The target is an SRPBCC family protein from Nitriliruptor sp.

Target sequence: MPRPPDPAEDPMARISEPLTIDIPQELAFDQVADFTTTAVWDPGITAARRLDDGPLGVGSRFEVQLRQGPVSVPLVYEITTYDRPHRVVLETKGLPYQGVDDVTFEPVDGGTLVTWNAMFRLRGPGRLVDPALAVGFRRTATKAVAGLERFLRAQATS

Starting minibinder: PSFIEEAIEILVDLILAARERVERASEAVESGDGDDPEAEEELRERVQEFKVLAFILNFLLEVMND

A model of the two together, with the target as the first chain:
């Protein structure tokens, strides 16, 4: 007797997209943890640059340019978890919002299972917007996942 | 659907609140006579937040047109 998901239990914009890619776990991790690669693989991102120097790790920051039609906005993401080669988490936040990209990498038969969990939420009274925002998130997830898949597969052959 | 229209109304209110925070931060920069880097960083962050909310509004309006 299956029950539909309860919107009250998961009201925020949330996406979970698994990919199995025939590349080493460490390669997949390193390509994703360098968030400047989003400019190459995420069609919603037109530019990305790193804001600091040195080895990647907790505290590394990136500026990405999001575009939707004629409108563009920069966002700054910061690595908040760096567990190479298993998991990287990046976060963007301000007073009215939080966004998180939580990516895990697991060795499996046939390569590496990459799971991209993204969420975005508004805070305070803005939480009432989250169900509508989630609709838009899910409609764009397929394009971003396809881009990431093509990008990672290309790393194995180049 | 009516929940998207309600979301847009709430978002407009959030944008207006963010605009107010930009105005307050701008006033702080002006009273600091241009040599208060903490006030300038505050203003930058408040402007960023305003722009993000405006982007989300545009995003939701595009969803409605589909």
């Amino acid at each position: 007797m299956p029950r539909p998901p309860d919107p009250a239990e998961d009201p925020m914009a949330r996406i979970s997209e698994p990919l199995t890619i025939d590349i080493p776990q460490e390669l997949a991790f390193d390509q994703v943890a360098d968030f400047t690669t989003t400019a190459v693989w995420d069609p919603g991102i037109t530019a990305a640059r790193r804001l600091d120097d040195g080895p990647l790790g907790v505290g590394s920051r990136f500026e990405v340019q999001l575009r939707q039609g004629p409108v563009s906005v920069p966002l700054v993401y910061e690595i908040t978890t760096y567990d190479r080669p298993h998991r990287v988490v990046l976060e963007t936040k301000g007073l009215p919002y939080q966004g998180v990209d939580d990516v895990t990498f697991e060795p499996v038969d046939g390569g590496t299972l990459v799971t991209w969990n993204a969420m975005f939420r508004l805070r305070g009274p803005g939480r009432l917007v989250d169900p509508a925002l989630a609709v838009g998130f899910r409609r764009t997830a397929t394009k971003a996942v396809a881009g990431l898949e093509r990008f990672l597969r290309a790393q194995a052959t180049s | 659907p009516s929940f998207i229209e309600e979301a847009i109304e709430i978002l407009v209110d959030l944008i207006l609140a963010a605009r107010e925070r930009v105005e307050r931060a701008s006033e702080a920069v002006e009273s600091g006579d241009g040599d208060d880097p903490e006030a300038e960083e505050e203003l930058r962050e408040r402007v960023q937040e305003f722009k993000v909310l405006a982007f989300i509004l545009n995003f939701l309006l595009e969803v409605m047109n589909d």

Every structure and binding outcome here comes from computation, not experiment.

We begin with four binder changes: I to M at position 4, L to I at 53, L to K at 60 and V to M at 63. I4 grazes target A132, L53 rests on P96, L60 on A132, and the V63 backbone hydrogen-bonds to R139. Predicted binding is much weaker, with no reliable pose. Lysine may suit nonpolar A132 poorly, but we cannot single it out.

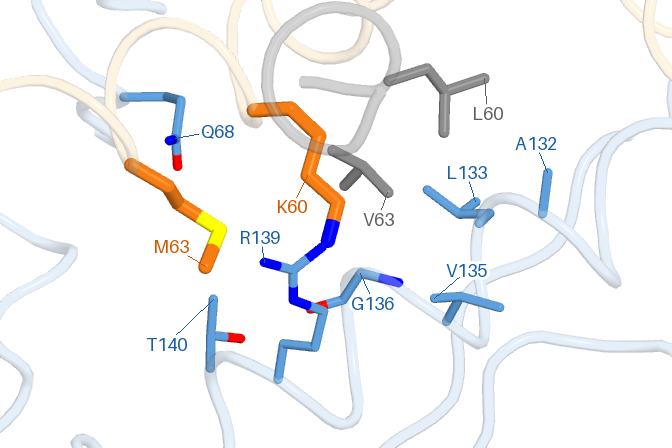
V to M at 63 and L to K at 60 near target A132 and R139, with old side chains gray, new ones orange and target residues blue. Throughout, dashed lines are the polar contacts of just the one model drawn; the description keeps to bonds found in a majority of the models.

Next come F to H at binder position 55 and E to D at 62. F55 lies along the target strand residues L66 to Q68 and V71 to V73, while E62 touches Q68. This mutant is predicted to bind far more weakly and cannot be placed confidently. Polar histidine may miss the hydrophobic packing, and aspartate has less reach.

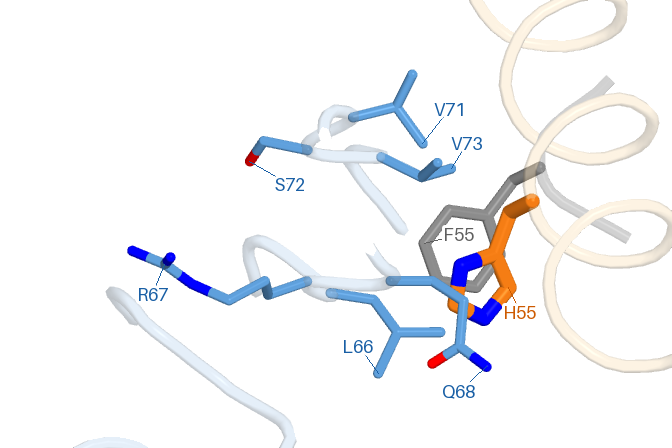
F to H at 55 beside target L66, Q68, V71 and V73.

Now take A to L at binder position 7, R to I at 46, I to V at 56 and L to V at 60. The original residues touch target V129, L95, F120 and A132, respectively. Predicted binding is weaker. Without a dependable pose, the cause stays open.

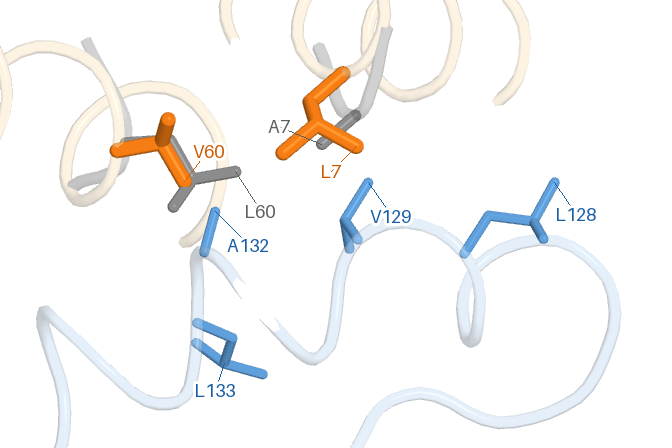
A to L at 7 and L to V at 60 near target V129 and A132.

Another mutant combines I to M at position 4, L to K at 11, E to D at 49 and L to I at 53. Binder I4 brushes target A132, and L11 brushes L122 and V129. E49 lies against G94 through Y97, hydrogen-bonding to the L95 backbone, and L53 meets P96. The mutant is predicted to bind more weakly, and its placement is uncertain. Shortening residue 49 could cost that bond, among other possibilities.

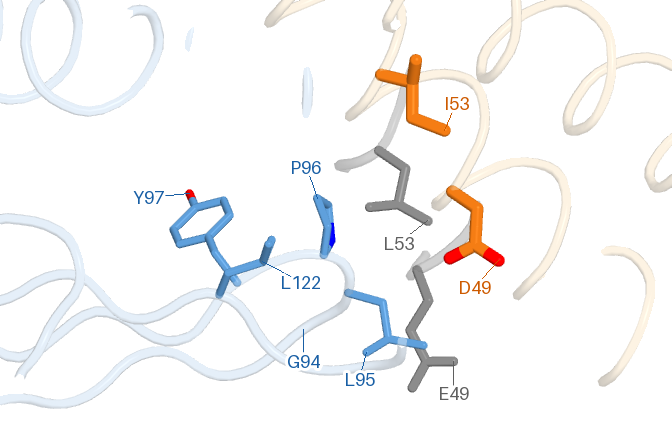
E to D at 49 and L to I at 53 by target L95, P96 and Y97.

Consider F to T at binder position 3, K to L at 51, F to A at 55 and I to A at 56. F3 covers target P131, A132 and V135, K51 skims V73, F55 spans the strands, and I56 reaches F120. Predicted binding is far weaker, and no convincing pose emerges. Shrinking three large hydrophobic side chains together probably removes too much packing.

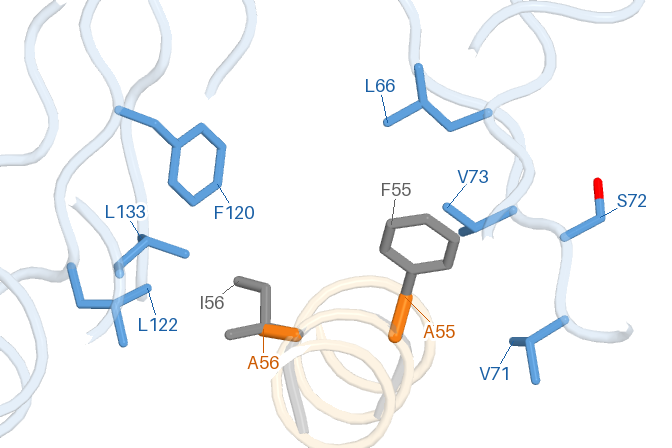
F to A at 55 and I to A at 56 near target V73, F120 and L133.

Here is a single change, F to L at binder position 59, where the ring touches target Q68, L133, G136 and T140. Predicted binding is stronger, and this mutant becomes the template, the design we build on. Leucine keeps only Q68 and G136. Elsewhere, binder Q48 gains a hydrogen bond to target Y97 and K51 settles against V73, while N58 loses its bond to the Q68 backbone. Perhaps the smaller side chain lets the helix seat better.

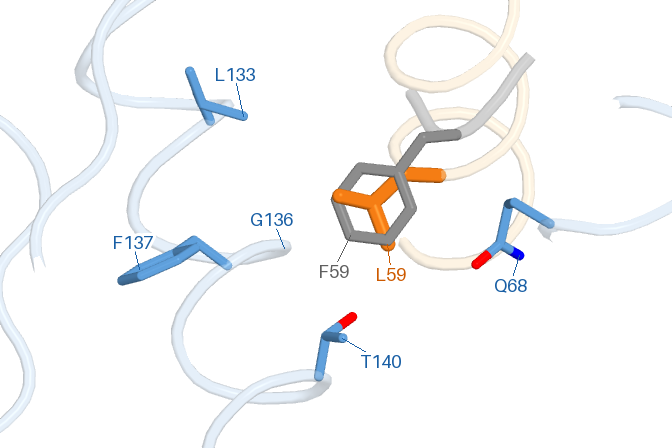
F to L at 59 among target Q68, L133, G136 and T140.

On this template we try A to Y at position 7 and K to N at 51, whose original residues touch target V129 and V73, respectively. Predicted binding is essentially unchanged, so neither is kept. Tyrosine spreads over L128, V129, P131 and A132, and asparagine still meets V73, but binder Q48 loses its Y97 bond and its packing against P74. Gains and losses may cancel.

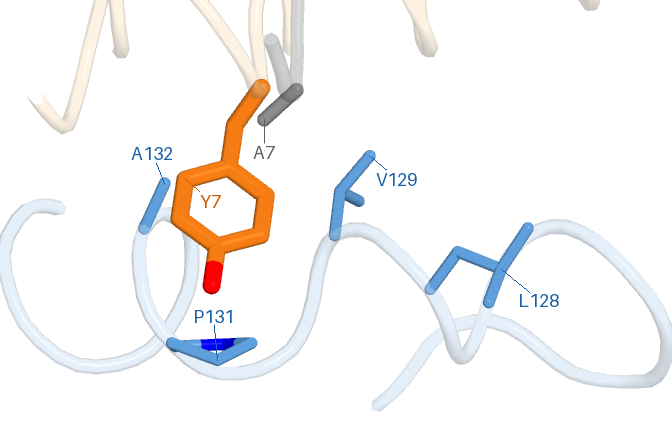
A to Y at 7 against target L128, V129, P131 and A132.

The next pair is F to A at binder position 55 and L to F at 59. F55 currently contacts target L66, R67, Q68 and V73, and L59 contacts Q68 and G136. The pair is predicted to bind more weakly. Alanine reaches only V71, and phenylalanine adds no partners. Lost strand packing may contribute, although restoring F59 could explain the decline by itself.

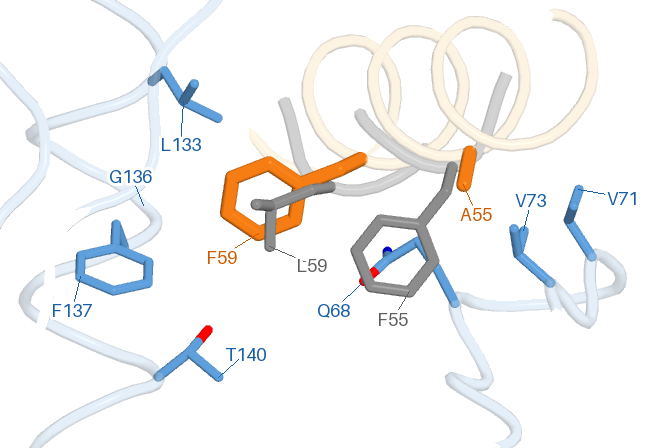
F to A at 55 and L to F at 59 near target Q68, V71 and G136.

Now we make L to F at position 53, F to L at 55, L to Q at 59 and V to L at 63. In the template, binder L53 touches target L122, F55 the strands, L59 Q68 and G136, and V63 V135 and R139. Predicted binding is much weaker. The binder adopts a different pose: F53 and L63 have no stable partners, L55 moves to V73, L75 and Y97, and Q59 only grazes V73 and P74. Polar glutamine may disfavor the original seat, though any of the four could contribute.

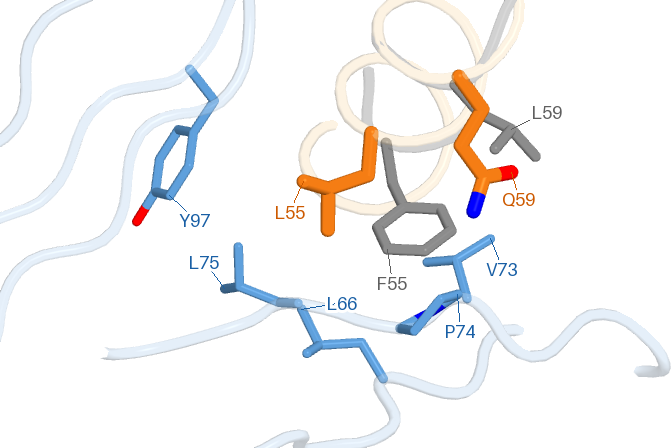
F to L at 55 and L to Q at 59 with target V73, P74, L75 and Y97.

We turn to F to S at binder position 3, A to N at 54, I to R at 56 and V to I at 63. F3 sits on the target helix around A132, A54 on V71, I56 on L122 and L133, and V63 on V135 and R139. This mutant is predicted to bind much more weakly, with no trustworthy pose. Putting polar or charged groups on three nonpolar patches is a plausible cause.

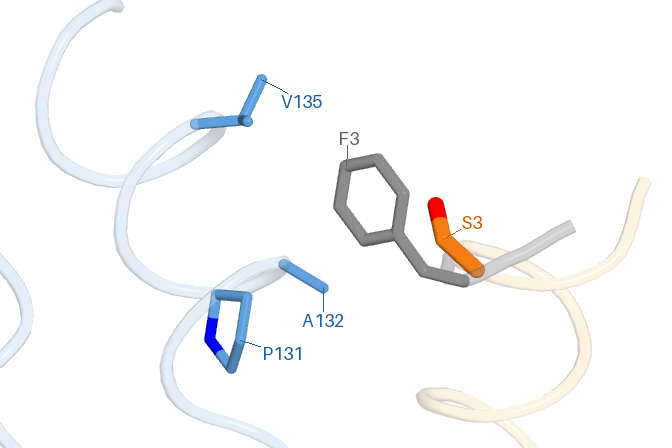
F to S at 3 beside target P131, A132 and V135.

What about L to Y at binder position 60, where leucine rests on target A132? Predicted binding is far weaker. Yet tyrosine packs against A132 and L133 and hydrogen-bonds to their backbone. Meanwhile, binder I4 loses A132, A54 loses V71, and I56 trades L122 for F120. The bulky ring seems to disturb its neighbors' fit, and new hydrogen bonds need not repay that.

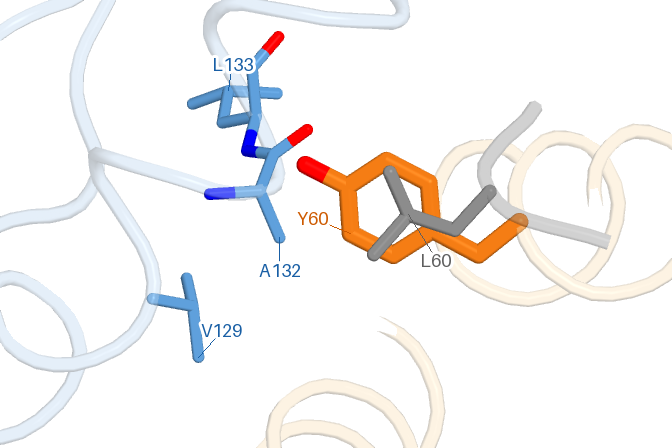
L to Y at 60 near target V129, A132 and L133.

Then comes E to A at binder position 45, which has no lasting contact with the target. Predicted binding stays about the same, as does the template. Alanine makes no steady contact either, so the charge here appears dispensable.

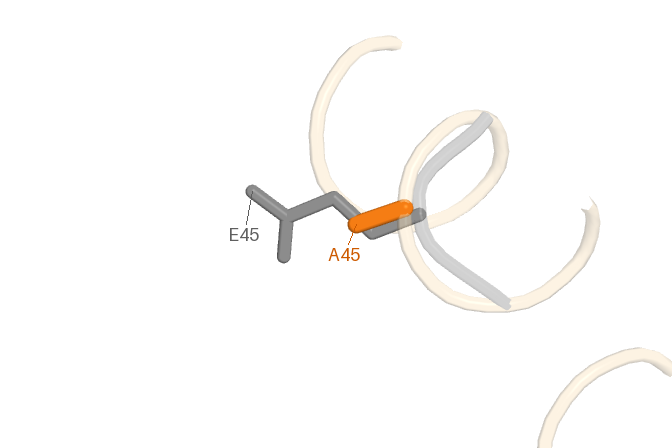
E to A at 45, with no target residue close enough to draw.

We next change V to F at binder position 63, which touches target V135 and R139. The mutant is predicted to bind more weakly. Phenylalanine keeps V135 but loses R139, while binder I4 leaves A132 and N58 picks up V71. The ring may be too large for this spot near the end of the helix.

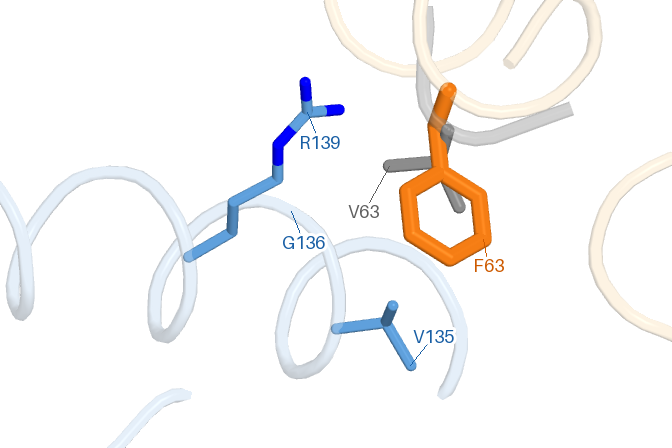
V to F at 63 by target V135, G136 and R139.

Take R to F at binder position 21 together with F to L at 55. R21 has no steady partner, while F55 touches target L66, R67, Q68 and V73. Predicted binding is stronger, and both changes enter the template. F21 also lacks steady contact, and L55 keeps L66 through Q68 while exchanging V73 for V71. Binder E45 and R46 now reach target L95, and V52 reaches P96, though a few other contacts lapse. A slight reseating toward that loop may help, but we cannot divide the credit.

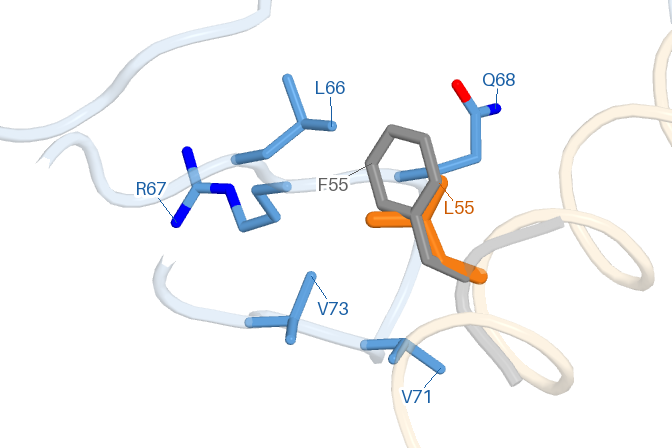
F to L at 55 beside target L66, R67, Q68, V71 and V73.

The following mutant carries E to A at binder position 45, K to L at 51, A to M at 54 and I to V at 56. E45 touches target L95, K51 touches V73, A54 touches V71, and I56 touches L122 and L133. It is predicted to bind more tightly and becomes the template. Each position keeps its partners, although binder Q48 loses its bond to Y97. Leucine and methionine plausibly cover the target's valines better, but the gain belongs to the set. Notice that L51 and V56 each appeared earlier in mutants with weaker predicted binding, so a group's result says little about each member.

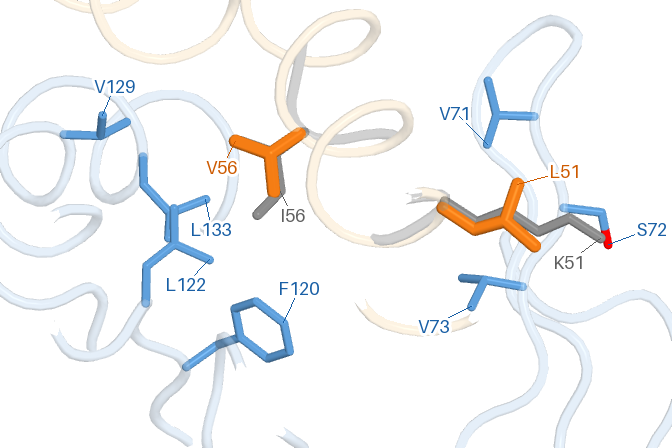
I to V at 56 and K to L at 51 near target V73, L122 and L133.

Now consider F to I at binder position 3 and V to I at 63. F3 covers target P131, A132 and V135, and V63 here touches R139. Predicted binding is about level, so the template stands. I3 retains only P131, I63 reaches V135, G136 and R139, and binder V56 loses L122. Better coverage at one position may offset the losses.

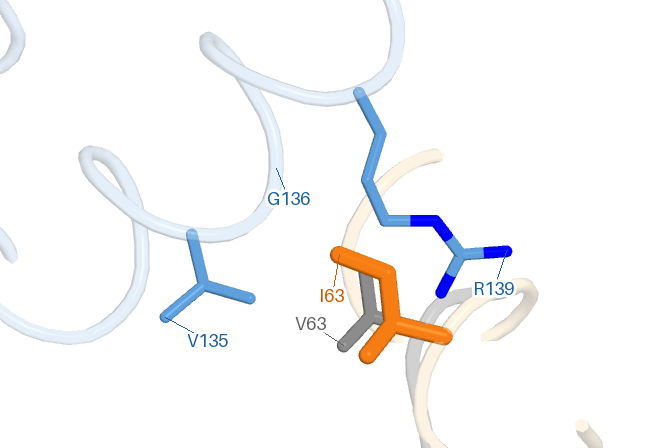
V to I at 63 against target V135, G136 and R139.

The best design overall therefore carries F21, A45, L51, M54, L55, V56 and L59. It has a confidently modelled interface and is predicted to bind much more tightly than the starting design.

Final sequence: PSFIEEAIEILVDLILAAREFVERASEAVESGDGDDPEAEEELRARVQEFLVLMLVLNLLLEVMND

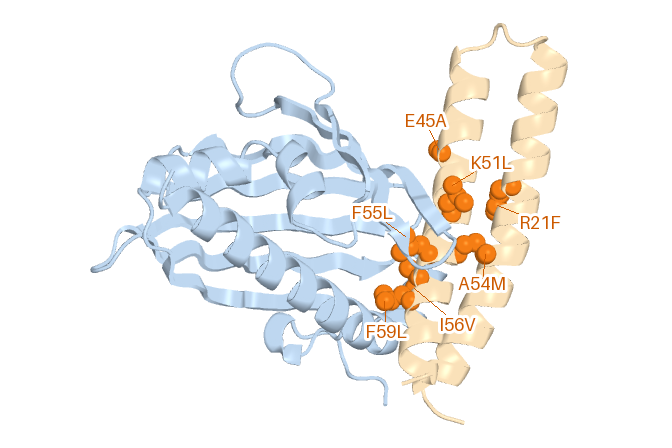
The final complex, with the target pale blue, the binder pale orange and side chains that differ from the start as orange spheres.

So what does this target want? The predictions favor a largely aliphatic face on the binder's second helix. Leucine at 59, against target Q68 and G136, has the clearest support. Leucine at 55 fits along L66 to Q68, valine at 56 meets L122 and L133, and leucine at 60 rests on A132. Hydrophobic residues at 51 and 54 cover target V73 and V71, while V52 and L53 meet P96. Position 63 accommodates valine, or isoleucine in the pairing we saw.

On the binder's first helix, F3, A7, I10 and L11 cover the target helix around V129 and A132. Polar contacts complete the model: binder Q48 bonds to the target's P74 backbone, E62 bonds to Q68, and D66 forms a salt bridge with R139, though none is tested alone.

The predictions disfavor the aromatic rings tried at binder positions 59, 60 and 63. Less certainly, since the evidence comes from combined changes, they argue against alanine at 55 or 56, and against polar or charged side chains at 3, 55, 56, 59 and 60.